The target is UPF0102 protein GXX51_04460, from Bacteria.

Target sequence: MTASSKNLGAQGEELAARYLSACGYVILERNYRSPGGEIDIIAQDGAATCFIEVKTRRSLAYGQPGEHITREKRRRIIRSAISYLSKRGAAAATRACRFDVVYVIFDGATPGDEPRIELVRNAFTL

Starting nanobody, numbered sequentially along the chain: QVQLVESGGGLVQAGGSLRLSCAASGRTDSIAYNGWFRQAPGKERDIVAAIYGSGGSIYYADSVKGRFTISRDNAKNTVYLQMNSLKPEDTAVYYCNAVGDGGSGKLYLFSWGQGTQVTVSS

Computed backbone of the complex, before any changes:
């Protein structure tokens, strides 16, 4: 282990935020917490407010990006998204939204080099 | 594209009961989530209860478990919150919300009602 899993996760989140910005997303908030759960990144992509889960992986252990988000995790994300929108007042009474996932993969293929980053738009449905 | 109207609020003494209704109109056939939130004076809007999709899974905040019941009548496009054993700390504006398909792939529309006041006196 070159770094703890906690340190790797924080590193992955920062890389994801930078990657999203480079893709034209406007970062609105990070590490949003509510009684119902939490959301790693909230960002605007055009007309859509995106609620984004960041998944950090070591490629040494497992296969491809695209792993399912469990039904329970999806429910927590949606509850937190609703909490976030509720604090925006009446102007957010109807808002177009999307759920994305960013995979950050430290696969060791290029030691000391950048990890692979994969953005999956519309990664799951409710 | 979904309009929500809450009703059933009012003044009630502690220990009493109220039943809130949230009537939906518009594109109601695509609703995947219904929830109740509340906002007490000076506080943030917090989740109270939620009911999900075709499975009907239900969530309750710890502060209302055993006292409040969420239900949905699909024939009437209405979601209910039965509130029993009411306490003064339940005093708040209660809002319903819905999340549904926005008709553009997987874009979702989050909709809120205007709110209904619940006041619980000691």
């Amino acid at each position: 282990m070159t770094a703890s899993s906690k340190n790797l996760g924080a590193q992955g989140e920062e890389l994801a935020a930078r990657y999203l910005s480079a893709c034209g997303y406007v970062i609105l908030e990070r590490n949003y917490r509510s009684p119902g759960g939490e959301i790693d990144i909230i960002a605007q992509d055009g007309a859509a407010t995106c609620f984004i889960e960041v998944k950090t992986r070591r490629s040494l252990a497992y296969g491809q990006p695209g792993e399912h988000i469990t039904r329970e995790k999806r429910r927590r994300i949606i509850r937190s998204a609703i909490s976030y929108l509720s604090k925006r007042g009446a102007a957010a009474a109807t808002r177009a939204c999307r759920f994305d996932v960013v995979y950050v993969i430290f696969d060791g293929a290029t030691p000391g080099d950048e990890p692979r980053i994969e953005l999956v738009r519309n990664a799951f449905t409710l | 594209q979904v309009q929500l109207v809450e009703s059933g609020g009012g003044l009630v003494q502690a220990g009493g009961s109220l039943r809130l209704s949230c009537a939906a109109s518009g594109r109601t056939d695509s609703i995947a989530y219904n929830g109740w939130f509340r906002q007490a004076p000076g506080k943030e809007r917090d989740i109270v209860a939620a009911i999900y999709g075709s499975g009907g899974s239900i969530y309750y905040a710890d502060s209302v478990k055993g006292r409040f019941t969420i239900s949905r009548d699909n024939a009437k496009n209405t979601v209910y919150l039965q509130m029993n054993s009411l306490k003064p700390e339940d005093t708040a504006v209660y809002y319903c919300n819905a999340v549904g398909d926005g008709g553009s792939g997987k874009l979702y529309l989050f909709s809120w009602g205007q709110g209904t006041q619940v006041t619980v006196s000691s």

Nothing here was measured: every structure and every effect on binding is a model's prediction.

## Step 1: L107A

Does L107A make this nanobody a better predicted binder?

Result: No, it is about the same. In CDR3, leucine rests against target R98, while alanine meets target A96 and C97 instead. The R98 contact appears dispensable, and the starting design remains the current lead.

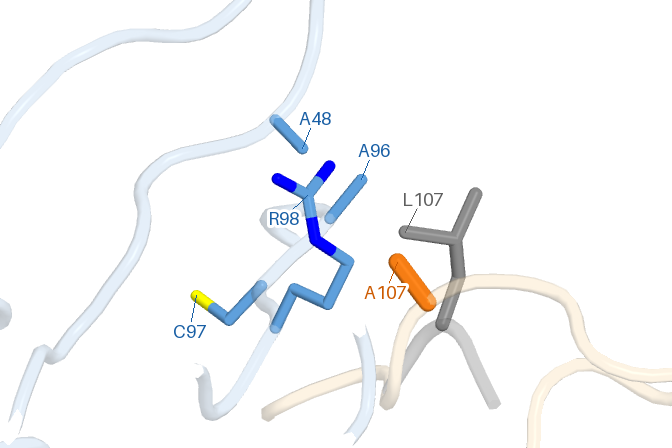
L107A near target A96, C97 and R98, with the old side chain gray, the new one orange and target residues blue. These views use one predicted model apiece and draw its polar contacts as dashes; the text goes by what most predictions agree on, which may be fewer bonds.

## Step 2: Y33A+F110Y

Suppose someone swapped in Y33A+F110Y. Would that be an upgrade?

Result: No, a predicted downgrade, with no reliable placement on the target. Y33 in CDR1 covers target I78 and I82, while F110 in CDR3 touches these plus A81, L85, C97 and F99. Losing one ring or adding a hydroxyl to the other could disturb this hydrophobic patch, but their effects cannot be separated.

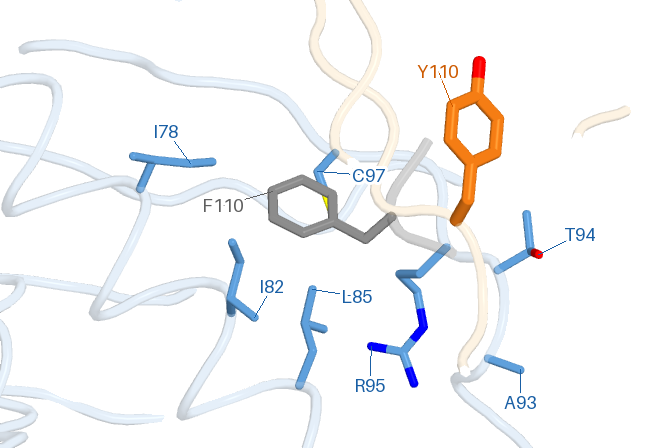
F110Y, laid onto the earlier design's pose, near target I78, I82 and L85.

## Step 3: N97I+S111L

Would N97I+S111L strengthen the modelled grip?

Result: No, it stays roughly where it was. Both sit in CDR3. Isoleucine touches target I82 as asparagine did, and leucine turns a glancing contact with target T94 into a fuller one. The added hydrophobic surface brings no clear benefit, and neither substitution is kept.

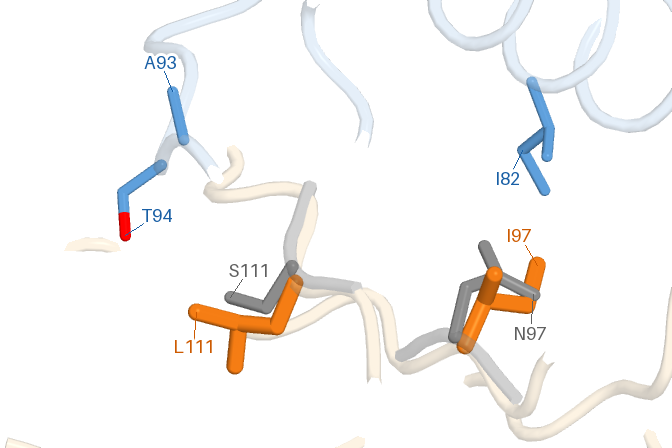
N97I+S111L beside target I82 and T94.

## Step 4: Y108G

Does Y108G improve predicted binding?

Result: No, it worsens it. This CDR3 tyrosine lies against target F99, T125 and L126, and its backbone hydrogen-bonds to that of target C97. The glycine variant cannot be placed with confidence, perhaps because it both removes the ring and loosens the paired backbone.

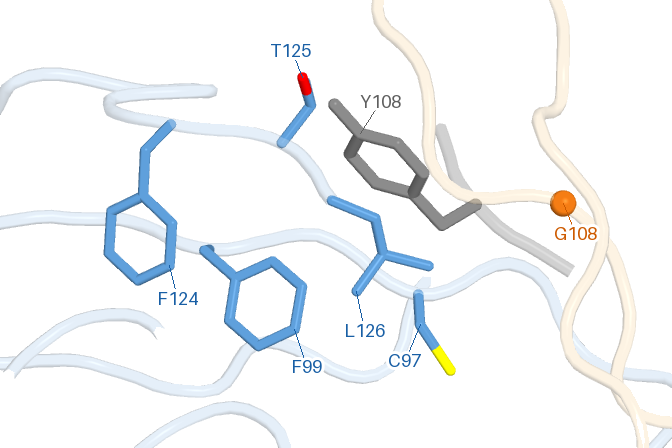
Y108G near target C97, F99, T125 and L126.

## Step 5: A32V+K106G

Suppose we make A32V+K106G. Is that an upgrade?

Result: Yes, a predicted upgrade, and it becomes the current lead. In CDR1, valine keeps alanine's contact with target L126. In CDR3, lysine leaned on target N122, which glycine only brushes. A fuller fit at L126 or one less positive charge near target R98 might help, but neither substitution is tested alone.

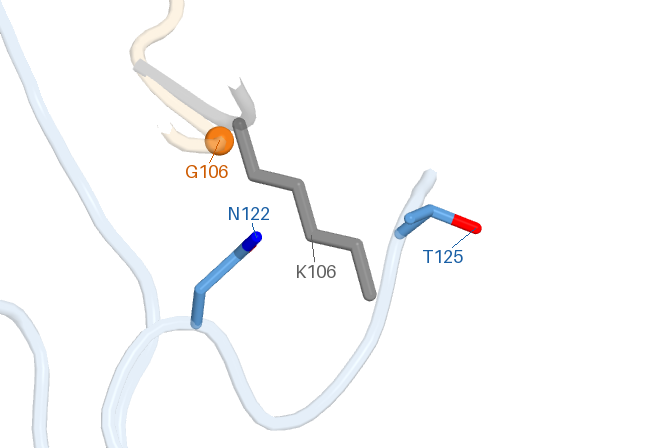
K106G near target N122 and T125.

## Step 6: F110L

Would F110L tighten the grip?

Result: Yes, predicted binding is far stronger, making this the current lead. Leucine keeps target I82 and L85, gives up the ring's contacts with target A81, C97 and F99, and hydrogen-bonds backbone to backbone with target R95. A smaller hydrophobic side chain may let CDR3 settle more comfortably against the target's strand.

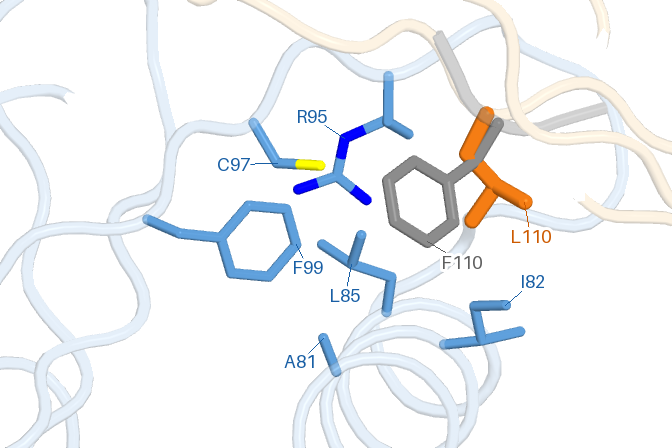
F110L among target A81, I82, L85, R95, C97 and F99.

## Step 7: Y33E+Y52D

Does Y33E+Y52D make a better binder?

Result: No, a far worse one in the model. Y33's cover of target I78 and I82 shrinks to slight contact with I78 and R79. In CDR2, Y52 touched target R75 and I78 and hydrogen-bonded to R75 and R79, whereas aspartate forms a salt bridge with target R71. That charge pair apparently cannot replace both rings.

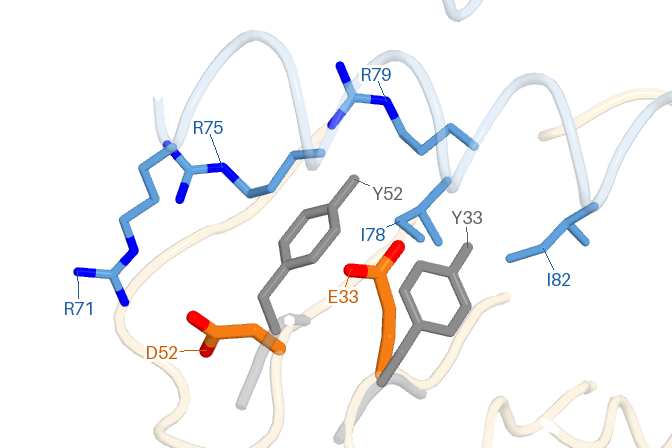
Y33E+Y52D near target R71, R75, I78, R79 and I82.

## Step 8: Y33E

Suppose we swap in Y33E alone. Is that an upgrade?

Result: No, a predicted downgrade. Glutamate only grazes target I82, and the binder's Y52 loses its hold on target I78 and the R75 backbone. The drop is smaller than in step 7, suggesting that Y52D added harm there.

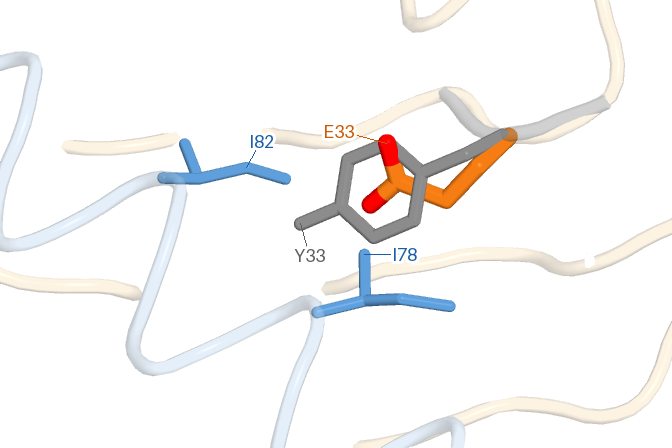
Y33E beside target I78 and I82.

## Step 9: L110S

Would L110S strengthen the grip?

Result: No, it is predicted to weaken it. Serine preserves the backbone hydrogen bond to target R95 but loses target I82 and L85. Shrinking this position seems useful only while enough hydrophobic side chain remains to reach the helix.

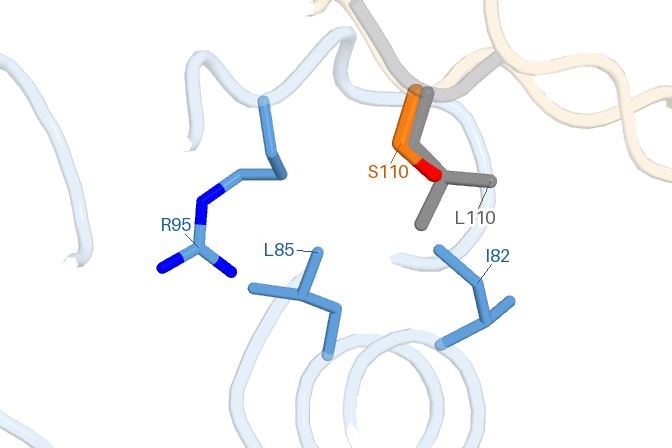
L110S near target I82, L85 and R95.

## Step 10: Y33E+V99L

Does Y33E+V99L make a better binder?

Result: Yes, the model favors it, and it becomes the current lead. E33 now rests against target I82, though tyrosine's I78 contact is gone. In CDR3, V99 touched target I82, while leucine lightly meets target I78 and C97. Since Y33E alone hurt, V99L makes the difference alongside glutamate, although these faint contacts do not explain why.

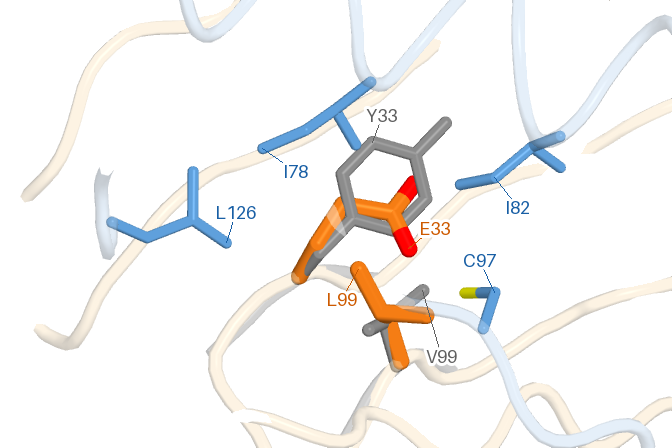
Y33E+V99L near target I78, I82, C97 and L126.

## Step 11: Y52D+L107Y

Suppose someone introduced Y52D+L107Y. Would binding benefit?

Result: No, the prediction is more of a wash, and the current lead stands. Y107 leaves target R98 and skims A96 and C97. Position 52 loses target R79 but gains a salt bridge with R75, while the binder's E33 moves from target I82 to pair with R79. These charge pairs may offset the lost ring, as the R71 bridge in step 7 did not.

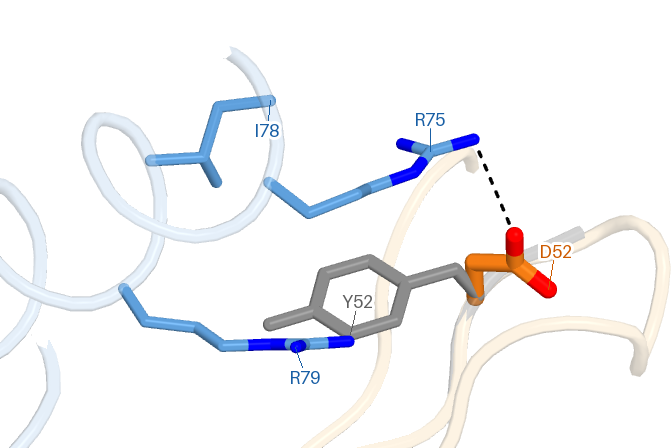
Y52D near target R75, I78 and R79.

## Step 12: L107Y

Would L107Y alone strengthen the grip?

Result: No, predicted binding hardly moves. Tyrosine again exchanges target R98 for light contact with A96 and C97. This suggests that Y52D was also roughly neutral in step 11.

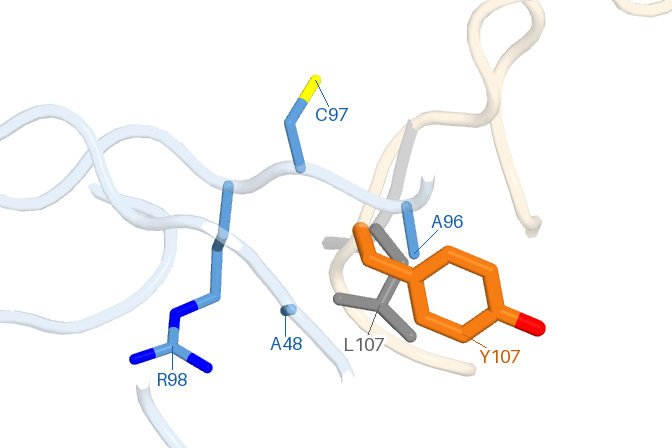
L107Y beside target A96, C97 and R98.

## Step 13: D29F

Does D29F make a better binder?

Result: No, it is computed to be little different, and is not kept. Neither side chain at this CDR1 position engages the target consistently. The binder's E33 and L99 settle against target I78, without a clear payoff.

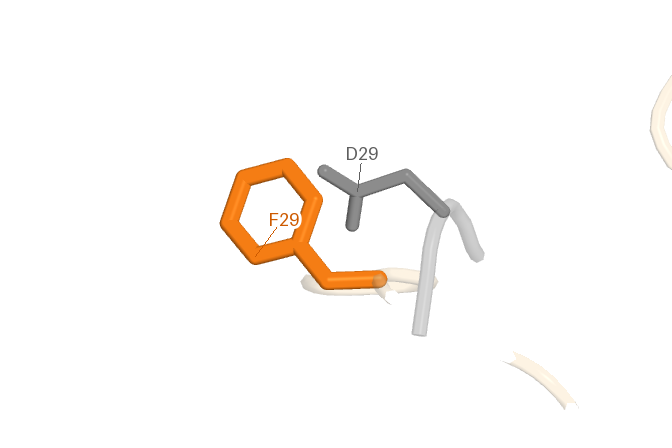
D29F, with no target residue close enough to show.

## Step 14: Y59D+L99V

Suppose we try Y59D+L99V. Is that an upgrade?

Result: No, a large predicted downgrade. In CDR2, Y59's ring contact with target R79 becomes a salt bridge. V99 touches target I82 and L126 rather than skimming I78 and C97, while the binder's E33 loses I82. Restoring valine recreates the unfavorable pairing of step 8, so Y59D's share of the loss is uncertain.

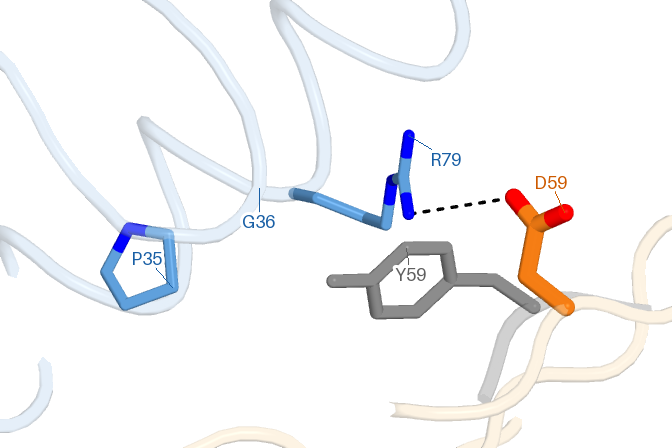
Y59D near target P35, G36 and R79.

## Step 15: G56S

Would G56S strengthen the grip?

Result: No, modelled binding stays about level, and glycine remains. Neither residue at this CDR2 position makes lasting contact with the target, so the hydroxyl appears to have nothing to offer.

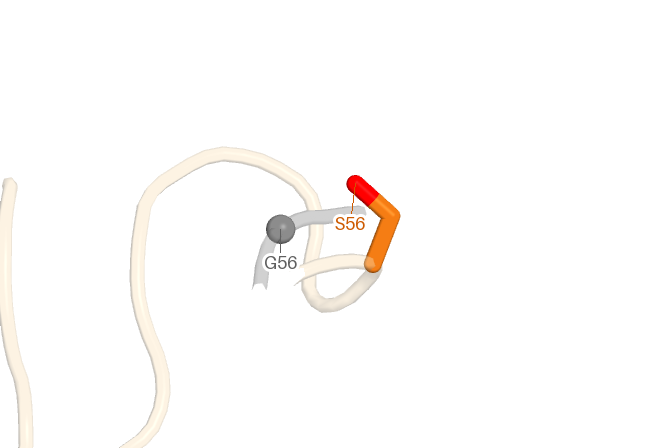
G56S, with no target residue near enough to draw.

## Step 16: L99W+G106H

Does L99W+G106H make a better binder?

Result: No, a far worse one by prediction, with no dependable binding arrangement. L99 sits lightly against target I78 and C97, and G106 against target C97, R98 and N122. Either new ring could crowd CDR3, but neither can be singled out.

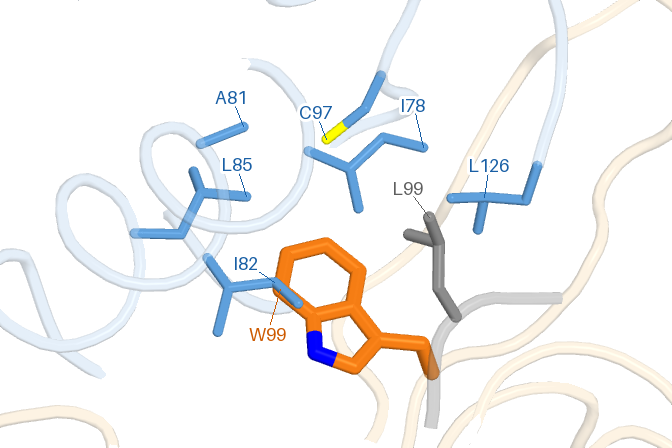
L99W among target I78, I82, C97 and L126.

## Step 17: S104D+L107Y

Suppose we swap in S104D+L107Y. Is that an upgrade?

Result: No, another predicted wash, so neither is kept. Position 104 in CDR3 finds no regular partner as serine or aspartate, and Y107 again trades target R98 for a light touch on A96 and C97.

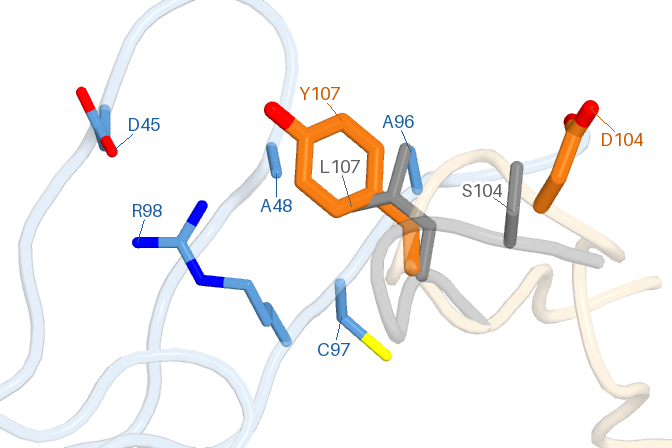
S104D+L107Y near target D45, A96, C97 and R98.

## Step 18: E33I

Would E33I strengthen the grip?

Result: No, the predicted grip is far weaker. Glutamate rests against target I82, so a hydrophobic replacement looks plausible, yet the model cannot settle on a placement. Isoleucine branches close to the backbone, unlike tyrosine or glutamate, and may fit poorly, though the contacts cannot confirm this.

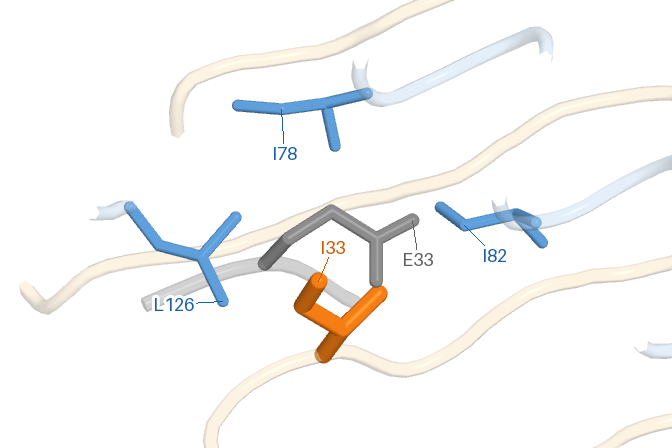
E33I near target I78, I82 and L126.

## What this target wants

The best design comes from step 10 and carries A32V+Y33E+V99L+K106G+F110L. It is predicted to bind far better than the starting nanobody, with a confidently modelled interface.

Final sequence: QVQLVESGGGLVQAGGSLRLSCAASGRTDSIVENGWFRQAPGKERDIVAAIYGSGGSIYYADSVKGRFTISRDNAKNTVYLQMNSLKPEDTAVYYCNALGDGGSGGLYLLSWGQGTQVTVSS

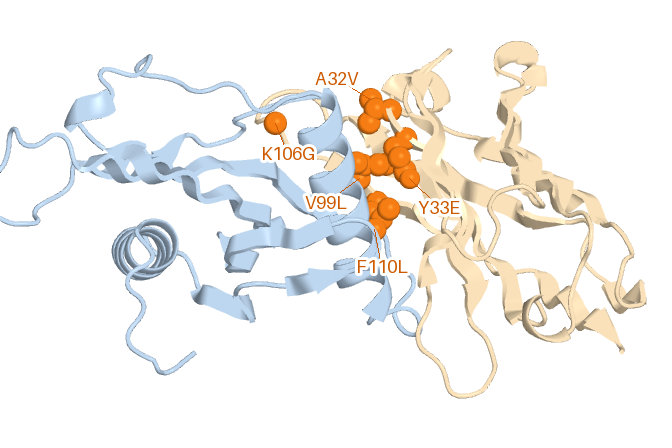
The final complex, with the target pale blue, the binder pale orange and side chains that differ from the start as orange spheres.

The predictions favor hydrophobic cover of the target's helix around I82, L85 and S86, supplied by the binder's L110 and framework F37 and W112. At position 110, leucine does much better than phenylalanine, while serine gives up too much. Alongside, CDR3 pairs with the target's strand through backbone hydrogen bonds from Y108 to C97 and from L110 to R95. Y108 also covers target F99 and is best not reduced to glycine.

Binder positions 33 and 99 should be chosen together: the model favors glutamate with leucine, but not glutamate with valine or isoleucine with leucine. V32 and G106 are favored as a pair, while enlarging 99 and 106 together with rings is best avoided.

Target R75 and R79 are well served by the binder's Y52 and Y59. Variants that exchange either for aspartate form salt bridges but at best break even. The substitutions tried at binder positions 29, 56, 97, 104, 107 and 111 barely shift predicted binding. Throughout, the predictions favor side chains that fit their surroundings over simply adding bulk or charge.